# Nanobody design against the helical face of a STAS domain

The target is a STAS domain-containing protein from Ignavibacteriota, and the sequence used may be one domain of it. All structures here are computed models, and all binding outcomes are predicted from them rather than measured.

Target sequence: MPEIKKSYKESDSIKSVVLEINEDNLGLNQFTLLNDAVKEEISGGIKSVHLDLSGLNTINSSGLGILISCLKSAKNSNAELKLLNCNEKILSILKLTKLDKVFDL

Starting nanobody: QVQLQESGGGLVQPGGSLRLSCAASGLTSGISTISWYRQAPGKERELVATTLSEVDVSQYADSVKGRFTISRDNAKNTVSLQMNSLKPEDTAVYYCNLVLIGAYSISEYWGQGTQVTVSS

Predicted structure:
Amino acid sequence: MPEIKKSYKESDSIKSVVLEINEDNLGLNQFTLLNDAVKEEISGGIKSVHLDLSGLNTINSSGLGILISCLKSAKNSNAELKLLNCNEKILSILKLTKLDKVFDL
Amino acid sequence: QVQLQESGGGLVQPGGSLRLSCAASGLTSGISTISWYRQAPGKERELVATTLSEVDVSQYADSVKGRFTISRDNAKNTVSLQMNSLKPEDTAVYYCNLVLIGAYSISEYWGQGTQVTVSS
């Protein structure tokens, strides 16, 4: 079962969380659990969500859709979403799709 | 097959406004990134603004922030760029770009471009 590691931080009264995926071989189910975790954290008052992608080797179009769904969840609740630790393969895919601009990378 | 058609370019005086439109035809369902790029003579093509088809998010080049606004009308499959307080350095050919993120493939499309000239 995929596991999402959570780390919380508060600075200037802004609550944030880092969500880390520690398994690099998981497909759509790992990204679906991530979107559910994002929604849960935002409903609990988190205003800044950082997705740590250091565990991912690559990403396909289904995974991109889940990242966009996470972004949509954050925007709908006036929360910030950021991507951390994208490797070169993931950055190349984000650039190809222009999502690097969307995620302000 | 997807085709993009820009319109709304022209000649305007400094401080004036123009509204560009990008109409997409043949677009299948899916999430798209939609961007405006521009290329001035002798310069490289540069990003102006980006948005998503399904998420209300917009990003802008620093040189146009506060003056340009990207917007979309998903019912008409159009994306617009409202350009206010135009300056001579905004003179360029403006291109619409769309990247369709499908379940199994990623496809990129470009329009033909529309000329914007800011001159007195």
């Amino acid at each position: 079962m995929p596991e999402i590691k959570k780390s919380y931080k508060e600075s200037d009264s802004i609550k944030s969380v880092v969500l880390e995926i520690n398994e690099d071989n998981l497909g759509l189910n790992q990204f679906t659990l991530l979107n559910d975790a994002v929604k849960e954290e935002i409903s609990g008052g988190i205003k800044s969500v950082h997705l740590d992608l250091s565990g991912l080797n690559t990403i396909n179009s289904s995974g991109l859709g889940i990242l966009i769904s996470c972004l949509k969840s954050a925007k709908n609740s006036n929360a910030e979403l950021k991507l951390l630790n994208c490797n070169e393969k993931i950055l190349s895919i984000l650039k190809l799709t222009k999502l690097d601009k969307v995620f302000d990378l | 097959q997807v085709q993009l058609q820009e319109s709304g370019g022209g000649l305007v005086q400094p401080g004036g406004s123009l509204r560009l439109s990008c109409a997409a035809s043949g677009l299948t369902s899916g999430i798209s990134t939609i961007s405006w790029y521009r290329q001035a003579p002798g310069k490289e093509r540069e990003l102006v603004a980006t948005t998503l088809s399904e998420v209300d998010v917009s990003q802008y080049a620093d040189s146009v922030k506060g003056r340009f606004t990207i917007s979309r009308d998903n019912a008409k499959n159009t994306v617009s760029l409202q350009m206010n307080s135009l300056k001579p350095e905004d003179t360029a050919v403006y291109y619409c770009n769309l990247v369709l993120i499908g379940a199994y493939s990623i496809s990129e499309y470009w329009g033909q471009g529309t000329q914007v000239t800011v001159s007195s």

The site is mostly helical, with hydrophobic target residues L64, I68, L71, L96, L99 and V102 alongside polar S61 and T97 and lysines K72, K75, K98 and K101. Numbering is sequential along each chain, and residues belong to the nanobody unless marked as the target's. Each variant is made from the reference, the best design so far.

## The binding loops, from target K75 to S61

The first variant is Q59L/N97Y/A103T/S105L. Predicted outcome: a large loss of affinity. In the starting design, Q59 rests against target K101 and the A103 backbone hydrogen-bonds to target S61, while N97 and S105 hardly reach the target. The variant has no reliable pose, so the cause stays open.

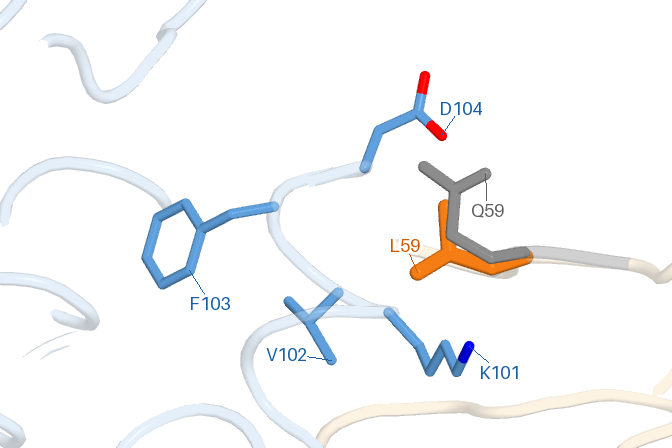
Q59L is overlaid on the reference pose near target K101 and V102, with the old side chain gray, the new orange and target residues blue. Only one of the repeated predictions is pictured each time, with dashes for its possible hydrogen bonds; only those that persist from model to model count as bonds in the text.

Judged against the reference, the V55Q/V99K/A103Q variant's predicted hold is far looser, and its placement is uncertain. V55 normally meets target L71, K72 and K75, and V99 meets target T97 and K98. Both valines turn polar, and the new lysine may repel target K98.

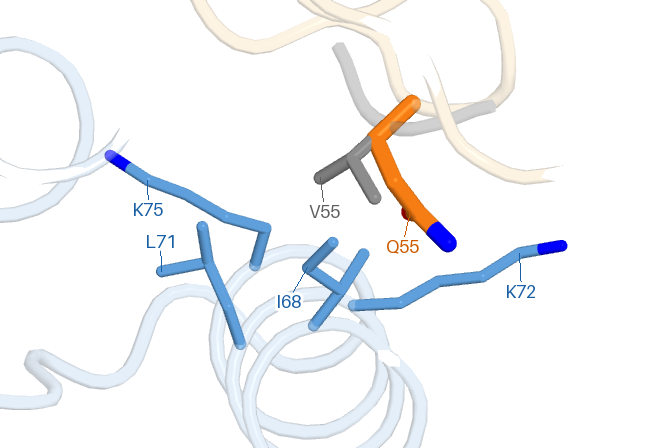
V55Q is overlaid on the reference pose beside target L71, K72 and K75.

On this prediction, S58T/G102T/E108M would make binding stronger. Position 58 makes no lasting contact before or after, and T102 keeps glycine's backbone hydrogen bond to target S61. M108 gives up a salt bridge to target K98 and only grazes that lysine and target L96. Elsewhere, framework Y37 gains a hydrogen bond to target K98, Q59 gains one to the target K101 backbone, and V57 reaches target V102, though I101 leaves target L64. The new contacts may outweigh the salt bridge. This variant becomes the reference.

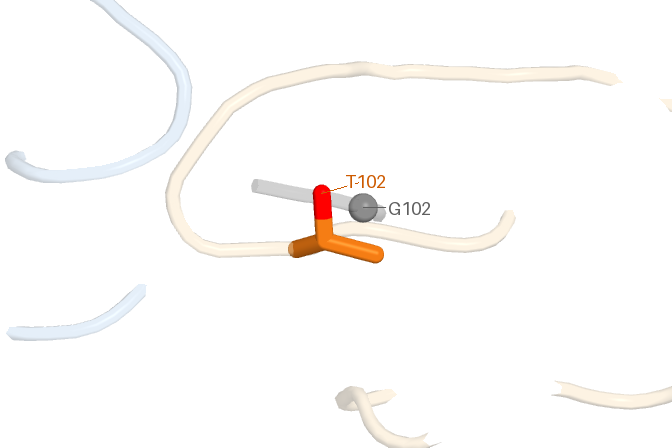
G102T is shown with no target residue near enough to draw.

For T33I/V55S/A103F/S105Y, the model expects binding to fall sharply, and finds no dependable pose. Isoleucine cannot make the T33 hydrogen bond to the target T97 backbone, serine offers target L71 less nonpolar surface, and two aromatic rings arrive beside target S61. Any of these could contribute.

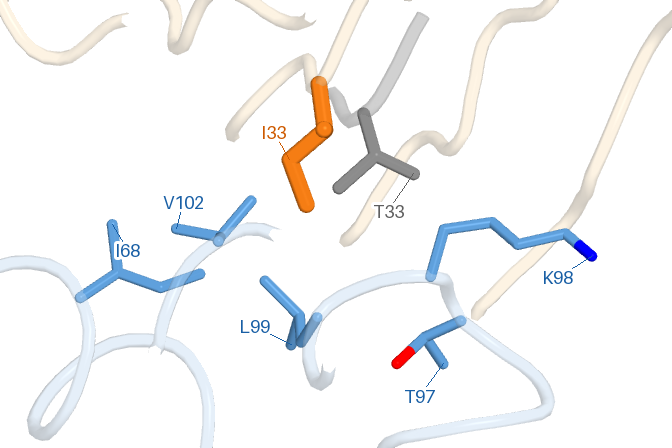
T33I is shown with target T97, K98 and L99.

## CDR2 and the CDR3 tip

The next variant is L52I/E54D/A103P. Predicted outcome: a gain of affinity. I52 keeps leucine's contact with target V102 and adds target I68, plausibly because its branching fits this patch better. The shorter D54 loses the salt bridge to target K72. P103 preserves the backbone hydrogen bond to target S61 and may stiffen the loop. All three mutations carry forward.

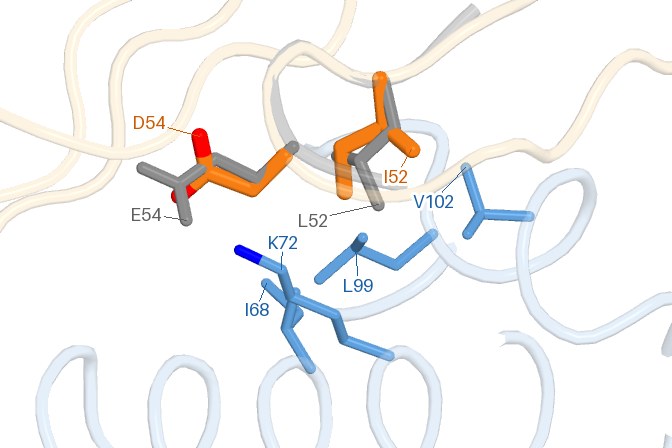
L52I/E54D is shown with target I68, K72 and V102.

Against this new reference, the predicted grip of V57D/Q59D/P103K is much weaker, with no trustworthy pose. V57 had packed against target K75 and V102, and Q59 against target K101. Aspartate complements lysine in charge, but probably replaces nonpolar packing poorly. The proline is also lost.

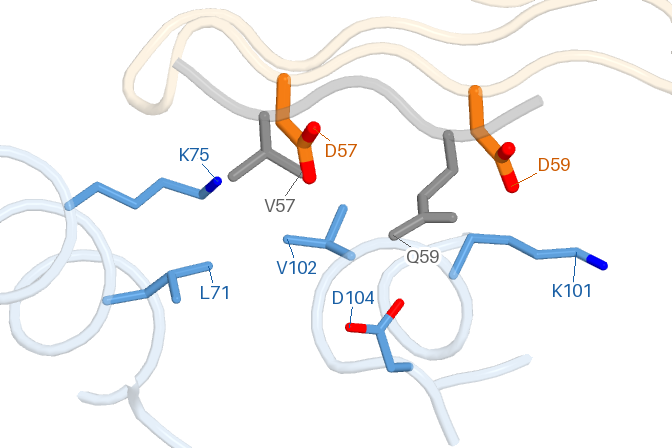
V57D/Q59D is shown with target K75, K101 and V102.

As modelled, I52T/D54Y/Y104Q/M108P would weaken binding greatly. T52 retains target V102 but loses target I68, P108 drops methionine's contact with target L96, and Q104 loses a faint touch on target L28. The S105 backbone bond to target S61 also goes. Y54 settles against target I68 and K72, apparently without making up the difference.

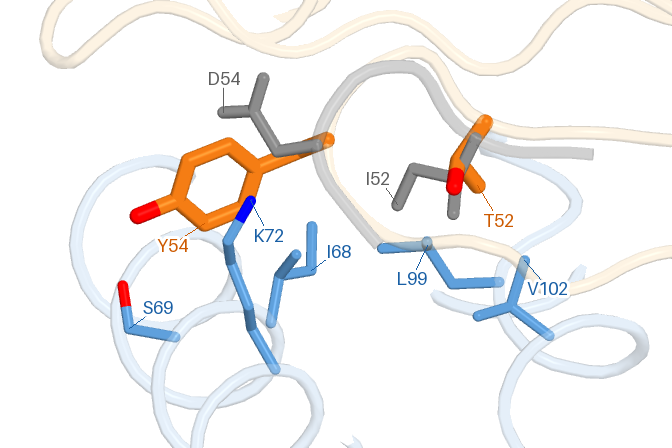
I52T/D54Y is shown with target I68, K72 and V102.

For V55L/V57N/I101L, binding is expected to drop steeply. Both L55 and N57 lose contact with target K75, while L101 trades target T97 and L99 for target L64. T33 also comes away from target L99. Even the conservative swaps alter packing, suggesting that shape matters alongside hydrophobicity.

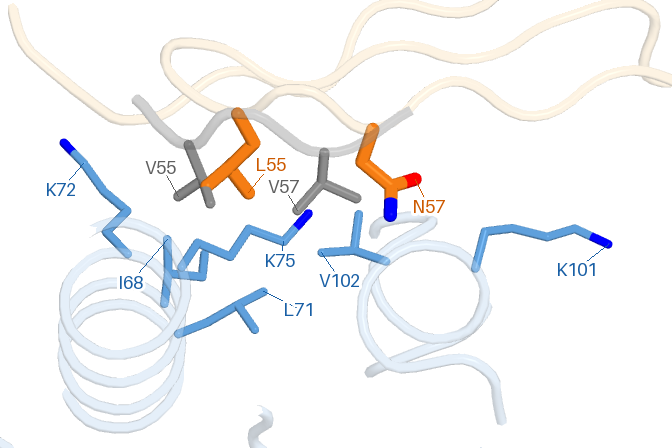
V55L/V57N is shown with target L71, K75 and V102.

## CDR1 and CDR3 around target I68, T97 and L99

Next comes I31L/D56T/P103L/I106R. Predicted outcome: much lower affinity. In the reference, I31 lies against target I68 and I106 against target S61 and T97, while D56 is peripheral. Arginine may be unwelcome on this lysine-rich face, but without a credible pose that remains a guess.

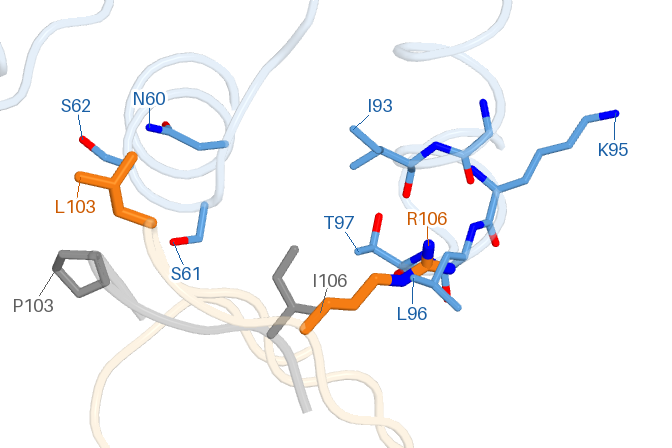
P103L/I106R is overlaid on the reference pose near target S61, L96 and T97.

Compared with the reference, T33V/D56I/I101T has a far looser computed hold and no well-defined pose. V33 lacks the hydroxyl that bonds to the target T97 backbone, and T101 shrinks a side chain that covered target T97 and L99 while making it polar. D56 had only brushed target K75. The effects cannot be separated here.

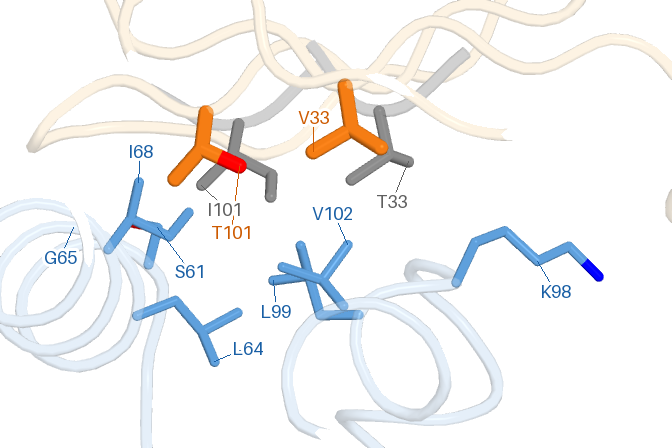
T33V/I101T is shown with target L64, K98 and L99.

By this prediction, I31A/S35W/P103Q would leave binding much weaker, and the nanobody cannot be placed reliably. Alanine removes most of the side chain that met target I68. Tryptophan may not fit where the small S35 skims target K98, and glutamine removes the proline's restraint on the loop.

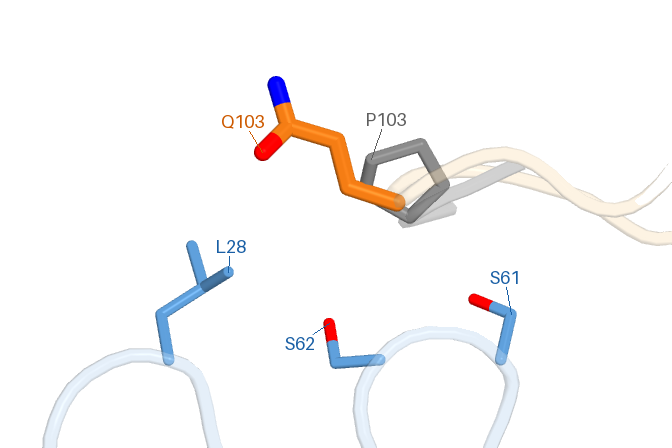
P103Q is shown with target L28, S61 and S62.

For T50Y/I101Y/S105Y/I106L, the model expects a large fall in binding. Y50 adds target K98 to its contact with target K101. Y101 hydrogen-bonds to the target I59 backbone and spreads over target N60, S61, L64 and I93, and L106 moves to target L96. However, the pose shifts: I31 loses target I68, T33 loses target L99, and position 105 loses its bond to target S61. The bulky rings may gain contacts by displacing the nanobody.

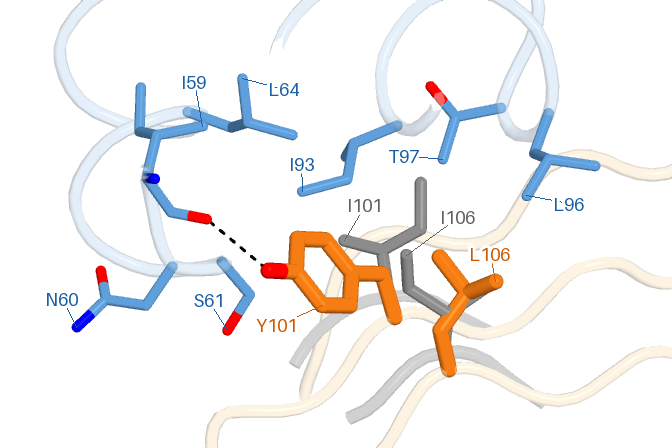
I101Y/I106L is shown near target I59, L64 and L96, with the old binder overlaid on the new pose.

## Position 50 and the loops flanking it

The variant is T50E/I101Q/T102S/Y104L. Predicted outcome: a major loss of affinity. No convincing pose emerges. Glutamate puts a charge where T50 rests on target K101, and glutamine puts an amide where I101 meets target L99. Burying either group could be costly.

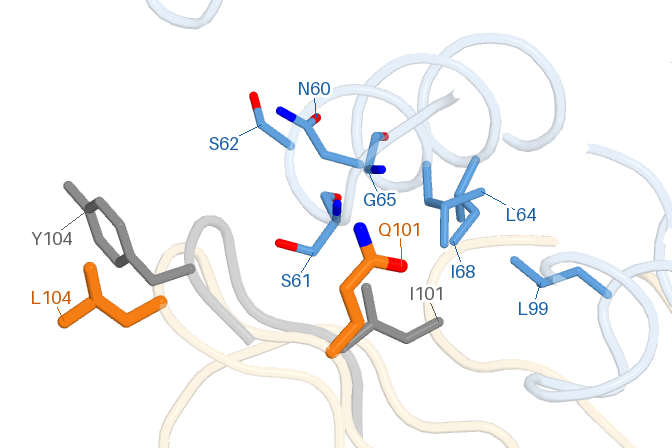
I101Q/Y104L is overlaid on the reference pose near target S61, L64 and L99.

Judged against the reference, the predicted hold of T33V/S35A/T50V/V57I is firmer. V33 gives up the hydrogen bond to target T97 but packs against target K98 and L99. V50 stays on target K101, and A35 sheds a marginal contact. I57 keeps target K75 and V102 and takes over target L71 from V55, while I101 regains target L64. More nonpolar surface with little extra bulk is a plausible explanation. T33V is evidently tolerable in this setting, which casts suspicion on I101T or D56I in the earlier variant. All four mutations enter the reference.

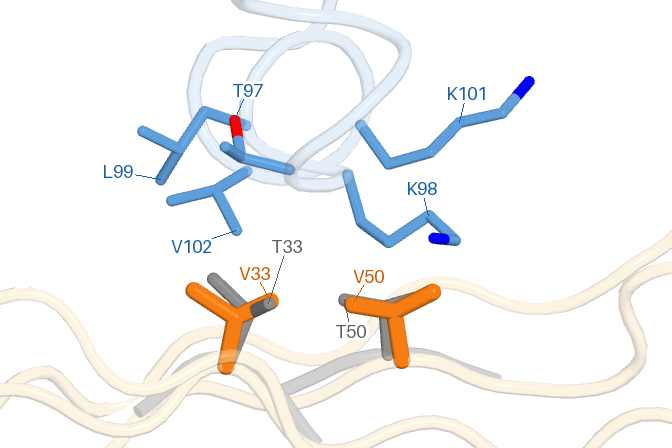
T33V/T50V is shown with target K98, L99 and K101.

On this prediction, V50S/I52E/M108K would make binding far weaker, with the pose unresolved. The replaced side chains cover target K101, target I68 and V102, and target L96, respectively. Polar or charged groups probably suit these nonpolar contacts poorly.

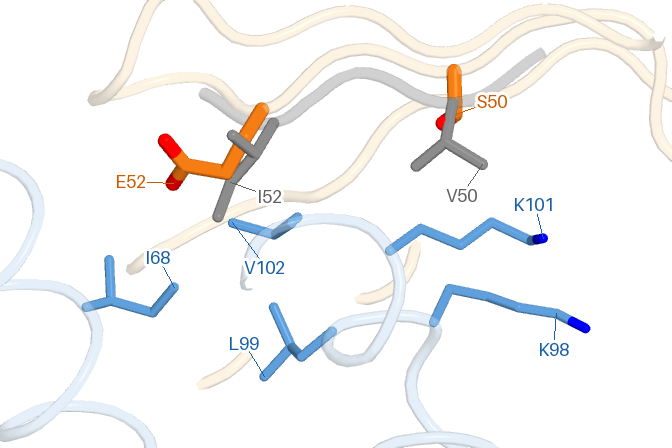
V50S/I52E is shown with target I68, K101 and V102.

## The edges near target K75 and S61

For I57T/T102R/I106N, the model expects binding to decline sharply. T57 loses target L71 and scarcely reaches target K75 and V102. R102 keeps its backbone bond to target S61, and N106 exchanges packing for a hydrogen bond to that serine, while P103 switches to target S62. The new polar bonds seem not to repay the lost packing.

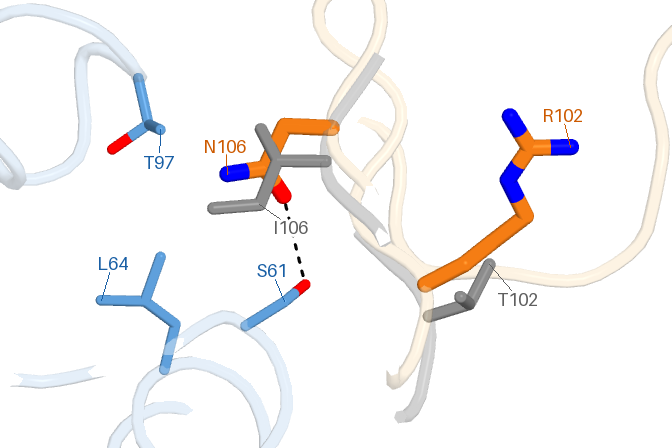
T102R/I106N is shown with target S61, L64 and T97.

Next is D54L/I57V/I106V. Predicted outcome: about the same affinity. L54 keeps target K72 and adds target I68. V57 retains only target V102, although V55 recovers target L71, and V106 loses target T97. Gains and losses may cancel, and the reference stands.

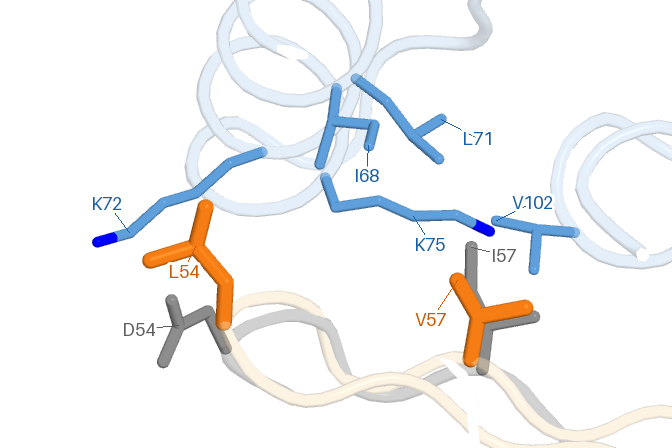
D54L/I57V is shown with target I68, K72 and V102.

Relative to the reference, D56A/P103I/S105G has a looser predicted hold. Position 56 still only grazes target K75, and G105 keeps its backbone bond to target S61. I103 loses its own bond to that serine, and Q59 stops packing against target K101. Removing proline and adding glycine may leave the loop too flexible.

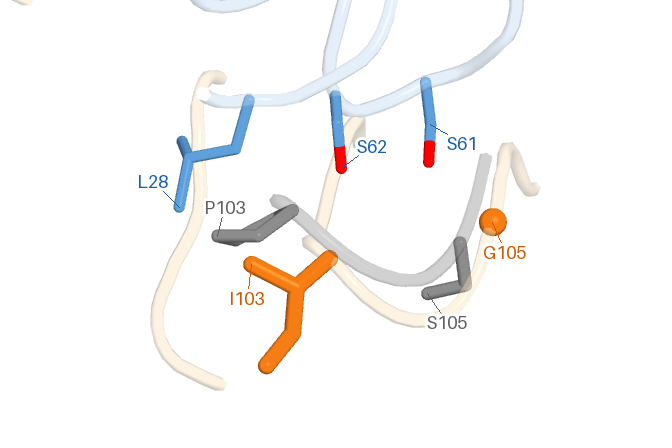
P103I/S105G is shown with target L28, S61 and S62.

## The whole interface

The best design combines S58T/G102T/E108M, L52I/E54D/A103P and T33V/S35A/T50V/V57I. It is predicted to bind far better than the starting nanobody, and its interface is modelled with confidence.

Final nanobody: QVQLQESGGGLVQPGGSLRLSCAASGLTSGISVIAWYRQAPGKERELVAVTISDVDITQYADSVKGRFTISRDNAKNTVSLQMNSLKPEDTAVYYCNLVLITPYSISMYWGQGTQVTVSS

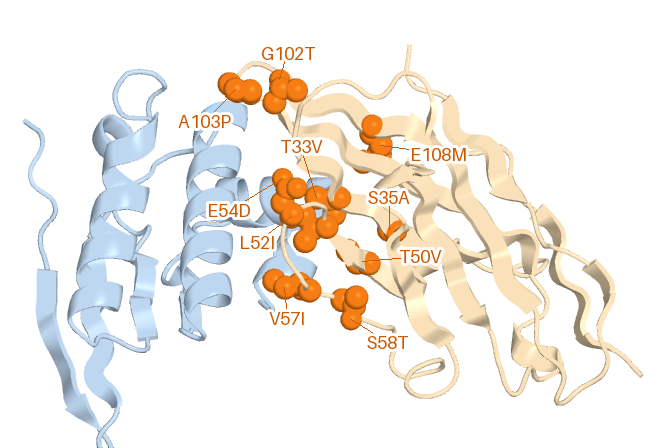
The final complex shows the target in pale blue, the nanobody in pale orange and the mutated side chains as orange spheres.

Mutations always come in groups here, so preferences at single positions are inferences. The predictions favor compact, branched hydrophobic side chains across the middle of the site: I31 and I52 on target I68, V33 and I101 on target L99, V50 on target K101, V55 on target K72 and K75, and I57 on target L71, K75 and V102. Valine also appears acceptable at 57, whereas every variant replacing I101 fares much worse.

In CDR3, they favor a loop that offers the backbone of T102, P103 and S105 to target S61, with proline possibly holding its shape. Nonpolar support comes from V99 and I106 on target T97, M108 on target L96 and Y104 on target L28.

The target's lysines appear to serve largely as packing surfaces, with neutral hydrogen bonds from Y37 and Q59, and two salt bridges disappear in variants whose predicted binding improves. The predictions disfavor polar or charged replacements at 52, 55, 57 and 101, added positive charge in CDR3, and bulky aromatics where small side chains already fit.